# Designing an antibody Fv against competence protein TfoX

A helical glutamate stands out at this site on competence protein TfoX from Bacilli, ringed in the starting complex by hydrogen-bond donors from the antibody's light chain. All structures and effects described here come from a structural model and remain predictions, untested by experiment.

Target sequence: MKISDMKNLGAINEEKLNSVGIKSAEELQSIGTEKAYLLVKDLVDDEACLHFLYALEGAIQDIPKKDLTDQQRTELRKLYQRAK

Starting antibody Fv: VH: EVQLQQSGPELVQPGASVKISCKTSGYTFTSPYIHWVKQSHGKSLEWIGGIILTNGQTSYKQSFKDKATLTVDKSSSTAYMELNSLTSEDSAVYYCATLGFLYWGQGTLVTVSA VL: DILLTQSPAILSVSPGERVSFSCRASQSIDTNLHWFQQRINGSPRLLIEYASRSVSGIPSRFSGSGSGTDFTLTINSVESEDIADYYCQQSRDFPFTFGSGTKLEIK

Predicted starting complex, target first:
């Protein structure tokens, strides 16, 4: 399945993920949100934002990013701060 | 640190079923995808399928679709694989793995006695 | 399904020698090829991801190269602890598949 067919992720996000080798929804699910975020941040877009983290986690769970729980958002904010 | 602890070895008769557990720990914030992998003696590794721990969504290699059933217990952070209608061809070590195969369980030996 | 063919089945080398493991894919998998070590009675251990990217905690003597269909894992100077089976795995297409493996023996 193409990444751009997932929730929350469009063509721009797909291009960034493809450029670091993540070419499918199945591969993104396999490696997880943290690894995907760090690969893109480190190799393509040093300014990768917190909304990208929300988009990734929502996509992997197959839910809109607005439907992430407060606990999930808090944990993703911690990852975002560690990665700065 | 992420850890995967699998249930112990199984000795079973042909035609029976077996259920292997994979208890995960050390996750802090994401939905892990748990892979299951078969390794027959003297043979390569074969991907069986995987399951998202938090929502139970599964995927299977087509050849295992009628052999394996993947489930989760979200409250205990445990993934399960049930193998049905066992034959000698199912004798193998079975692994769970996560985060793009970075972390692996210790393996569960299943022996189907003839 | 993508077939990964590893050759040879067995490599036998002396300590300190350079050794290379070959993995060939039945169709292009870009750089979505990963290498694993498995010691006797052990679980697989990720060595190299995405053809050439290092994995934290893995000795620097391990390196990977290749793209498309032809991939190589190299150990610059083999140590006795490197006695193991080595597998390649692709993540480009579903289902994920592993190679047949190459056994490394130390003379």
């Amino acid at each position: 399945m193409k990444i751009s067919d997932m929730k929350n992720l469009g063509a721009i996000n797909e291009e960034k993920l493809n450029s670091v080798g993540i070419k499918s929804a199945e591969e993104l699910q396999s490696i997880g949100t943290e690894k995907a975020y760090l690969l893109v941040k480190d190799l393509v877009d040093d300014e990768a934002c917190l909304h990208f983290l929300y988009a990734l986690e929502g996509a992997i769970q197959d839910i809109p990013k607005k439907d992430l729980t407060d606990q999930q958002r808090t944990e993703l904010r911690k990852l975002y701060q560690r990665a700065k | 640190e992420v850890q995967l602890q699998q249930s112990g070895p199984e000795l079973v008769q042909p035609g029976a079923s077996v259920k292997i557990s994979c208890k995960t720990s050390g996750y802090t914030f994401t939905s892990p995808y748990i892979h299951w992998v078969k390794q027959s003696h003297g043979k390569s590794l074969e991907w069986i399928g995987g399951i998202i721990l938090t929502n139970g969504q599964t995927s299977y290699k087509q050849s295992f679709k009628d052999k394996a059933t993947l489930t989760v217990d979200k409250s205990s952070s445990t993934a399960y694989m049930e193998l049905n209608s066992l034959t000698s061809e199912d004798s193998a070590v079975y692994y769970c793995a996560t985060l793009g195969f970075l972390y692996w369980g210790q393996g569960t030996l299943v022996t189907v006695s003839a | 399904d993508i077939l990964l063919t590893q050759s040879p089945a067995i490599l036998s080398v002396s300590p300190g020698e350079r050794v290379s493991f070959s993995c060939r894919a039945s169709q292009s998998i870009d750089t979505n090829l990963h290498w694993f070590q498995q010691r006797i009675n052990g679980s697989p251990r990720l060595l190299i991801e995405y053809a050439s990217r290092s994995v934290s905690g893995i000795p620097s003597r391990f390196s990977g190269s290749g793209s498309g269909t032809d991939f190589t894992l190299t150990i610059n100077s083999v140590e006795s602890e490197d006695i193991a089976d080595y597998y390649c795995q692709q993540s480009r297409d579903f289902p994920f598949t592993f190679g047949s493996g190459t056994k490394l023996e130390i003379k």

Numbering runs sequentially along each chain. Antibody residues are marked heavy or light, and all others belong to the target.

1. Q: What does H to N at heavy position 35, in CDR-H1, do? A: Computed binding goes down. Heavy H35 both hydrogen-bonds to target S30 and rests against it. The smaller asparagine keeps only the hydrogen bond, which suggests that the ring's close fit matters too.

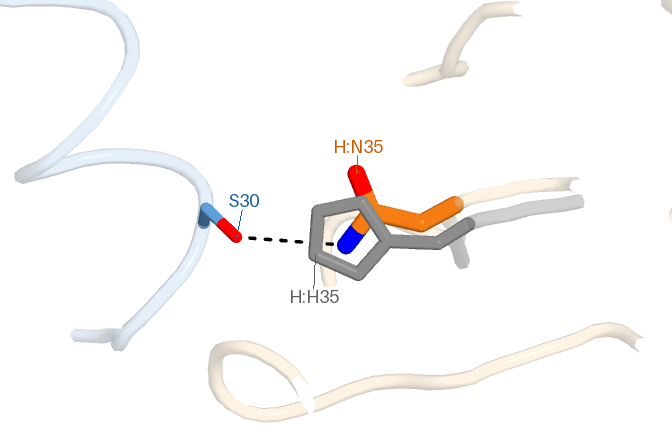
H to N at heavy position 35 beside target S30, with the old side chain gray, the new one orange and the target blue. These views use one predicted model apiece and draw its polar contacts as dashes; the description keeps to bonds found in a majority of the models.

2. Q: How does R to L at light position 53, in CDR-L2, fare? A: It lowers computed binding. Arginine reaches the backbone of target V20 with a hydrogen bond. Leucine's side chain has no donor and only grazes L39 and L43, apparently too little to compensate.

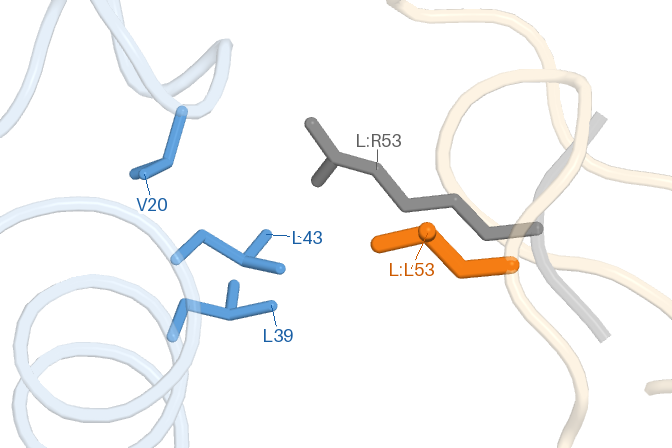
R to L at light position 53, with target V20, L39 and L43.

3. Q: What follows from F to Y at light position 96, in CDR-L3? A: Computed binding goes down sharply. Light F96 lies against target E26 and S30, whereas the variant cannot be placed reliably. Tyrosine adds just a hydroxyl, so there may be no room for a polar group at the ring's tip.

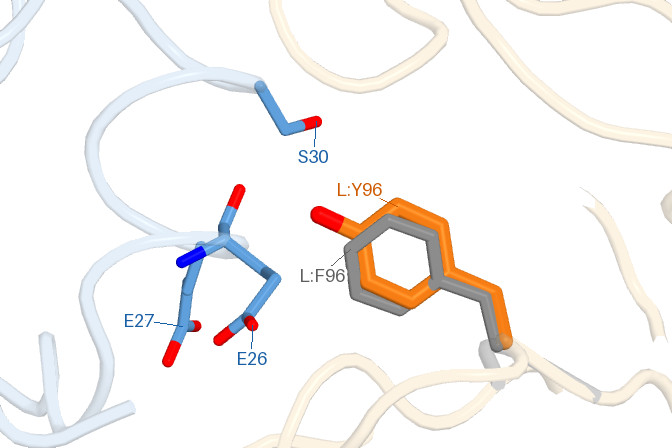
F to Y at light position 96, overlaid on the earlier pose with target E26, E27 and S30.

4. Q: What about G to F at heavy position 100, in CDR-H3? A: There is a large drop in computed binding. Heavy G100 forms a backbone-to-backbone hydrogen bond with target S30, a close approach that is easier without a side chain. A phenyl ring probably obstructs it, although the variant yields no trustworthy complex to inspect.

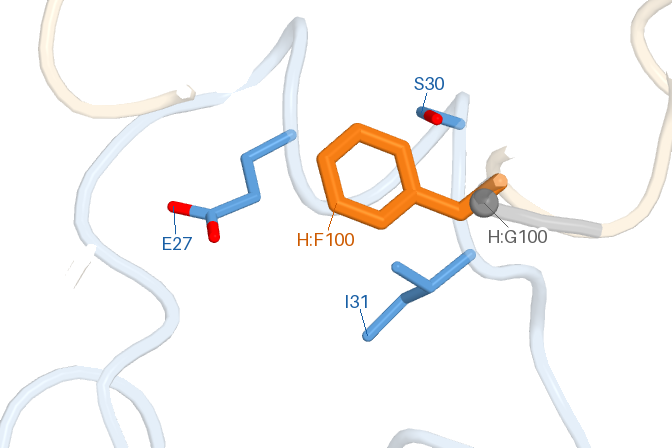
G to F at heavy position 100, overlaid on the earlier pose with target E27, S30 and I31.

5. Q: What happens when G to P at heavy position 100 accompanies N to R at light position 32, in CDR-L1? A: Computed binding falls steeply, and the binding geometry becomes uncertain. Proline restricts the backbone and lacks an amide hydrogen, which could disrupt the bond to target S30. Arginine may be too long to reproduce the hydrogen bonds from light N32 to target E27 and the G21 backbone. Either mutation, or both, could be responsible.

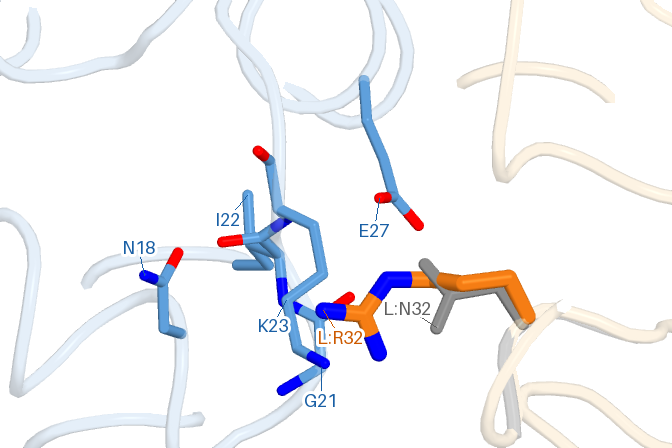
N to R at light position 32, overlaid on the earlier pose with target N18, G21, I22, K23 and E27.

6. Q: How does V to L at light position 55, in CDR-L2, turn out? A: Computed binding stays about level. Neither side chain makes lasting contact with the target, so the extra carbon seems to matter little. The starting sequence remains the best design so far.

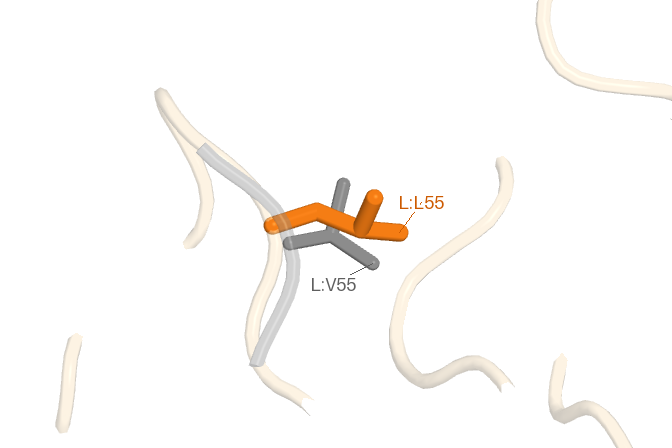
V to L at light position 55, with no target residue near enough to draw.

7. Q: What comes of pairing G to W at heavy position 100 with S to Q at light position 91, in CDR-L3? A: The pair sends computed binding far down. Heavy G100 bonds to the backbone of target S30, while light S91 touches and hydrogen-bonds to E27. Enlarging both plausibly holds the antibody away from this helix, but no dependable pose emerges and their effects cannot be separated.

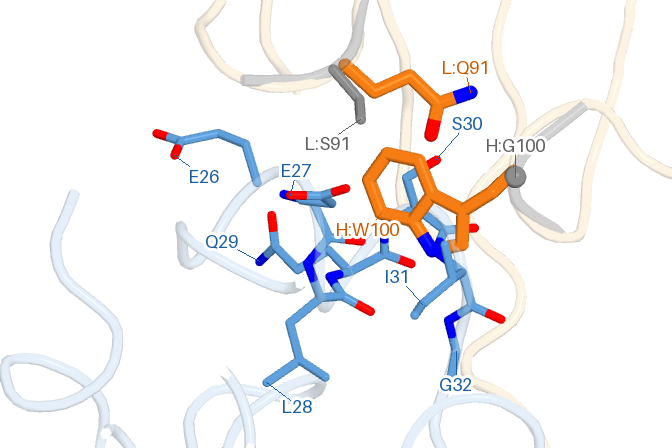
G to W at heavy position 100 and S to Q at light position 91, overlaid on the earlier pose with target E26 through G32.

8. Q: And S to Y at light position 91, by itself? A: Computed binding drops a long way. Serine presents its hydroxyl to target E27 on a very short side chain, while tyrosine carries it beyond a rigid ring. The variant's placement is unclear, but the result suggests that this position needs a small residue.

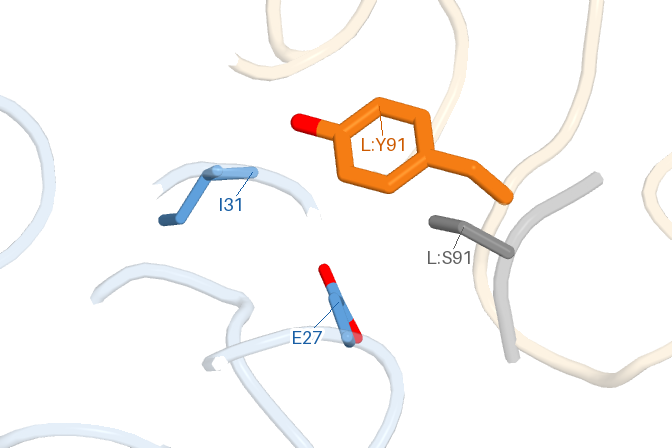
S to Y at light position 91, with target E27 and I31.

9. Q: What is the effect of R to Y at light position 92, in CDR-L3? A: Computed binding goes down. Light R92 leans on target K23 even though both are positive. Tyrosine removes the repulsion but finds no stable contact, and light F96 also loses its packing against S30. The contacts lost appear to outweigh the electrostatic relief.

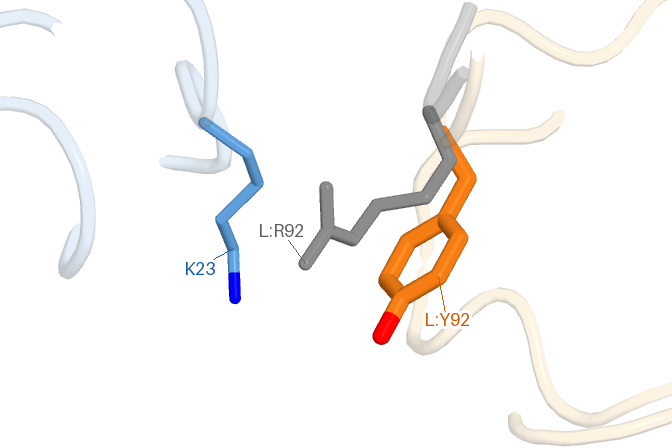
R to Y at light position 92, with target K23.

10. Q: Where does D to W at light position 30, in CDR-L1, lead? A: It brings computed binding down. Aspartate forms a salt bridge with target K23, whereas tryptophan simply lies against the lysine. New packing appears elsewhere, between heavy I52 and Q29 and between light R53 and L39, yet it seems not to repay the lost charge pair.

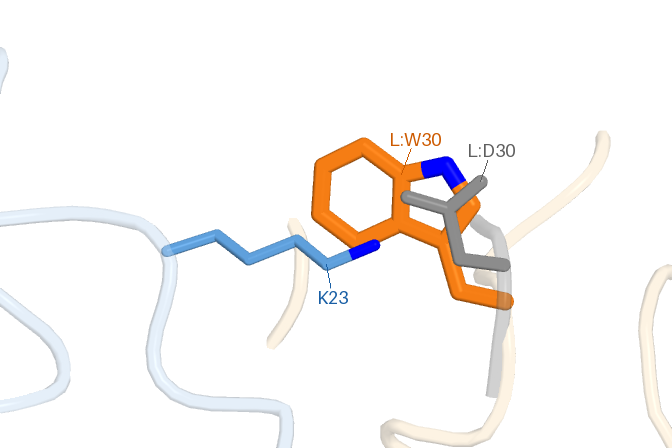
D to W at light position 30, with target K23.

11. Q: What does F to K at heavy position 29, in CDR-H1, do? A: Computed binding goes down by a wide margin. The phenyl ring rests on target E34, E75 and L79. Lysine might seem a natural partner for the glutamates, but the variant has no reliable pose. This patch probably prefers a broad ring covering the leucine and the glutamates' carbon stems.

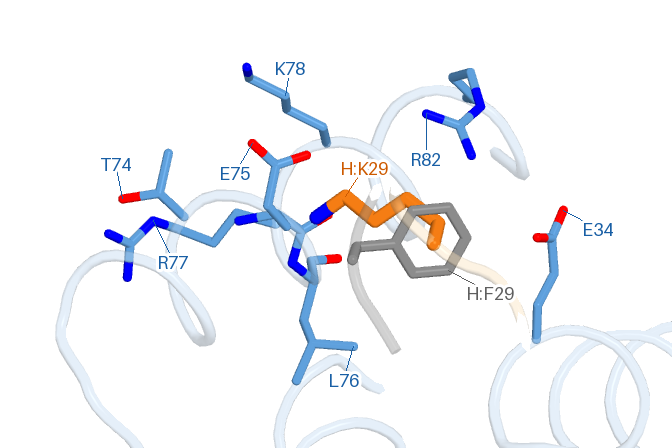
F to K at heavy position 29, overlaid on the earlier pose with target residues including E34, E75, K78 and R82.

12. Q: What happens with I to L at heavy position 52, in CDR-H2, plus Y to W at light position 50, in CDR-L2? A: Computed binding goes up, making this the best design so far. Heavy I52 only brushes target Q29 and I60, while the differently branched leucine settles against I60 and Q61. Light W50 keeps tyrosine's packing on G21 and E27, extends it to I31 and L39, and trades the hydrogen bond to E27 for one to the G21 backbone. Heavy F29 loses its contact with E34. Fuller coverage of hydrophobic surface may explain the gain, though neither mutation can be credited alone.

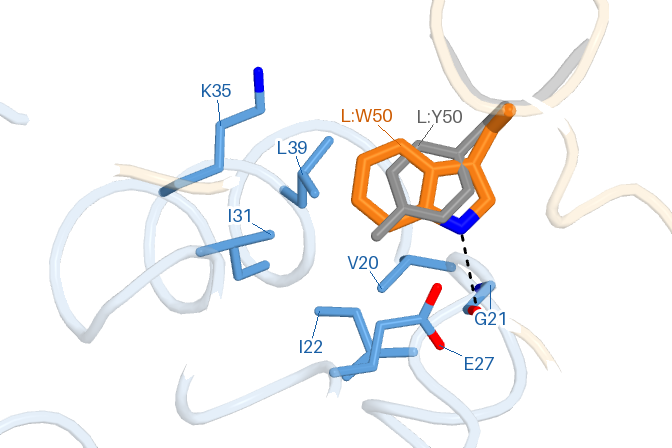
Y to W at light position 50, with target residues including G21, E27, I31 and L39.

13. Q: With both mutations carried forward, how does Q to R at heavy position 57, in CDR-H2, fare? A: It raises computed binding and is kept. Glutamine skims target Q29 and D62, and arginine makes similarly faint contact with these and I60. A positive charge near acidic D62 may help, but the contacts do not clearly explain the gain.

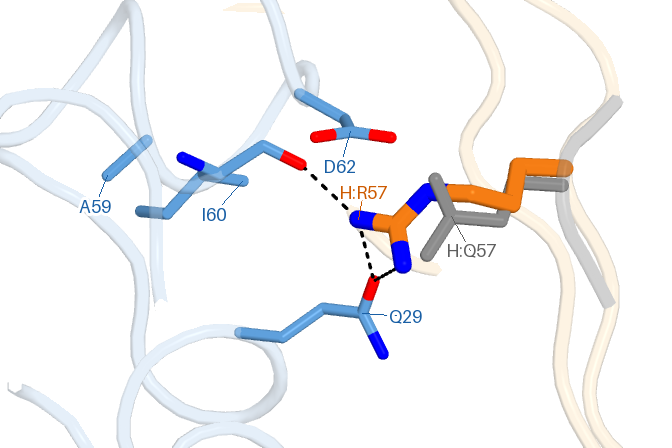
Q to R at heavy position 57, with target Q29, A59, I60 and D62.

14. Q: What about F to Y at heavy position 29? A: Computed binding goes up, and the mutation joins the best design so far. In the preceding design, the phenyl ring lies against target E34 once more, along with L79 and R82. Tyrosine covers E34, K78 and L79, and neighboring heavy T28 gains a hydrogen bond to E34. Unlike lysine, tyrosine adds polarity while retaining the ring, which likely suits this mixed charged and hydrophobic patch.

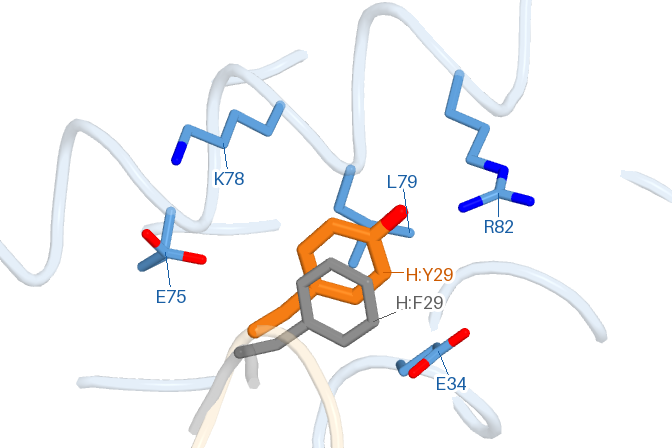
F to Y at heavy position 29, with target E34, E75, K78, L79 and R82.

15. Q: What follows from E to Q at light position 49, in the framework? A: Computed binding goes down sharply, so glutamate stays. Its salt bridge with target K35 becomes a hydrogen bond from a neutral amide. Heavy Y29 gains packing on R82 and light W50 a hydrogen bond to E27, without making up the loss. Because glutamate and glutamine are so similar in shape, the charge is probably what counts.

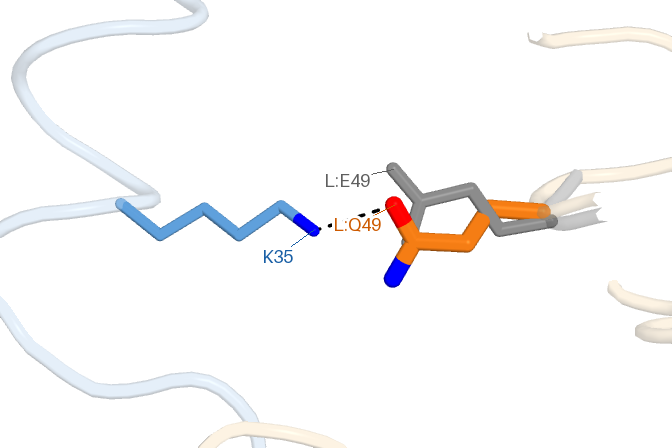
E to Q at light position 49, with target K35.

The best design overall is variant 14, which carries heavy Y29, L52 and R57 together with light W50. Its computed binding is far above that of the start, and its interface is predicted with confidence.

Final sequence: VH: EVQLQQSGPELVQPGASVKISCKTSGYTYTSPYIHWVKQSHGKSLEWIGGILLTNGRTSYKQSFKDKATLTVDKSSSTAYMELNSLTSEDSAVYYCATLGFLYWGQGTLVTVSA VL: DILLTQSPAILSVSPGERVSFSCRASQSIDTNLHWFQQRINGSPRLLIEWASRSVSGIPSRFSGSGSGTDFTLTINSVESEDIADYYCQQSRDFPFTFGSGTKLEIK

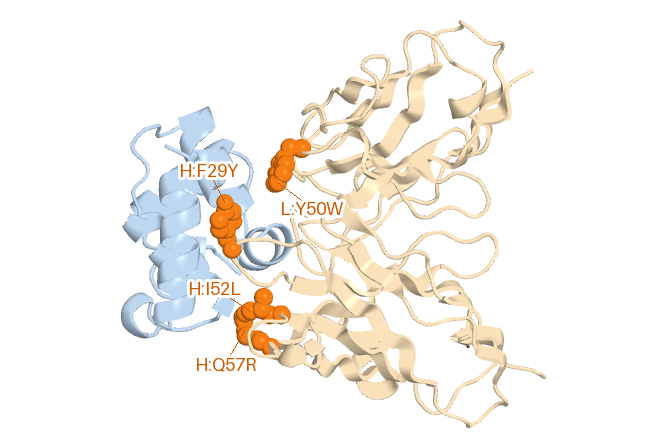
The whole final complex, with the target pale blue, the antibody pale orange and side chains that differ from the start as orange spheres.

Against this target, the predictions favor a close fit along the helix bearing E26, E27 and S30. That means glycine at heavy position 100, compact hydrogen-bond donors at light N32 and S91, and the rings of heavy H35 and light F96 against S30. Around this center, they favor acidic light D30 and E49 opposite target K23 and K35, with light R53 reaching the V20 backbone and light R92 lying along K23.

The modelled gains come from tyrosine at heavy position 29 over target E34, K78 and L79, arginine at heavy position 57 near D62, and the combination of heavy L52 against I60 and Q61 with light W50 against I31 and L39. The predictions argue against enlarging heavy G100 or light S91, adding a hydroxyl to light F96, replacing the ring at heavy position 29 with lysine, or giving up either salt bridge.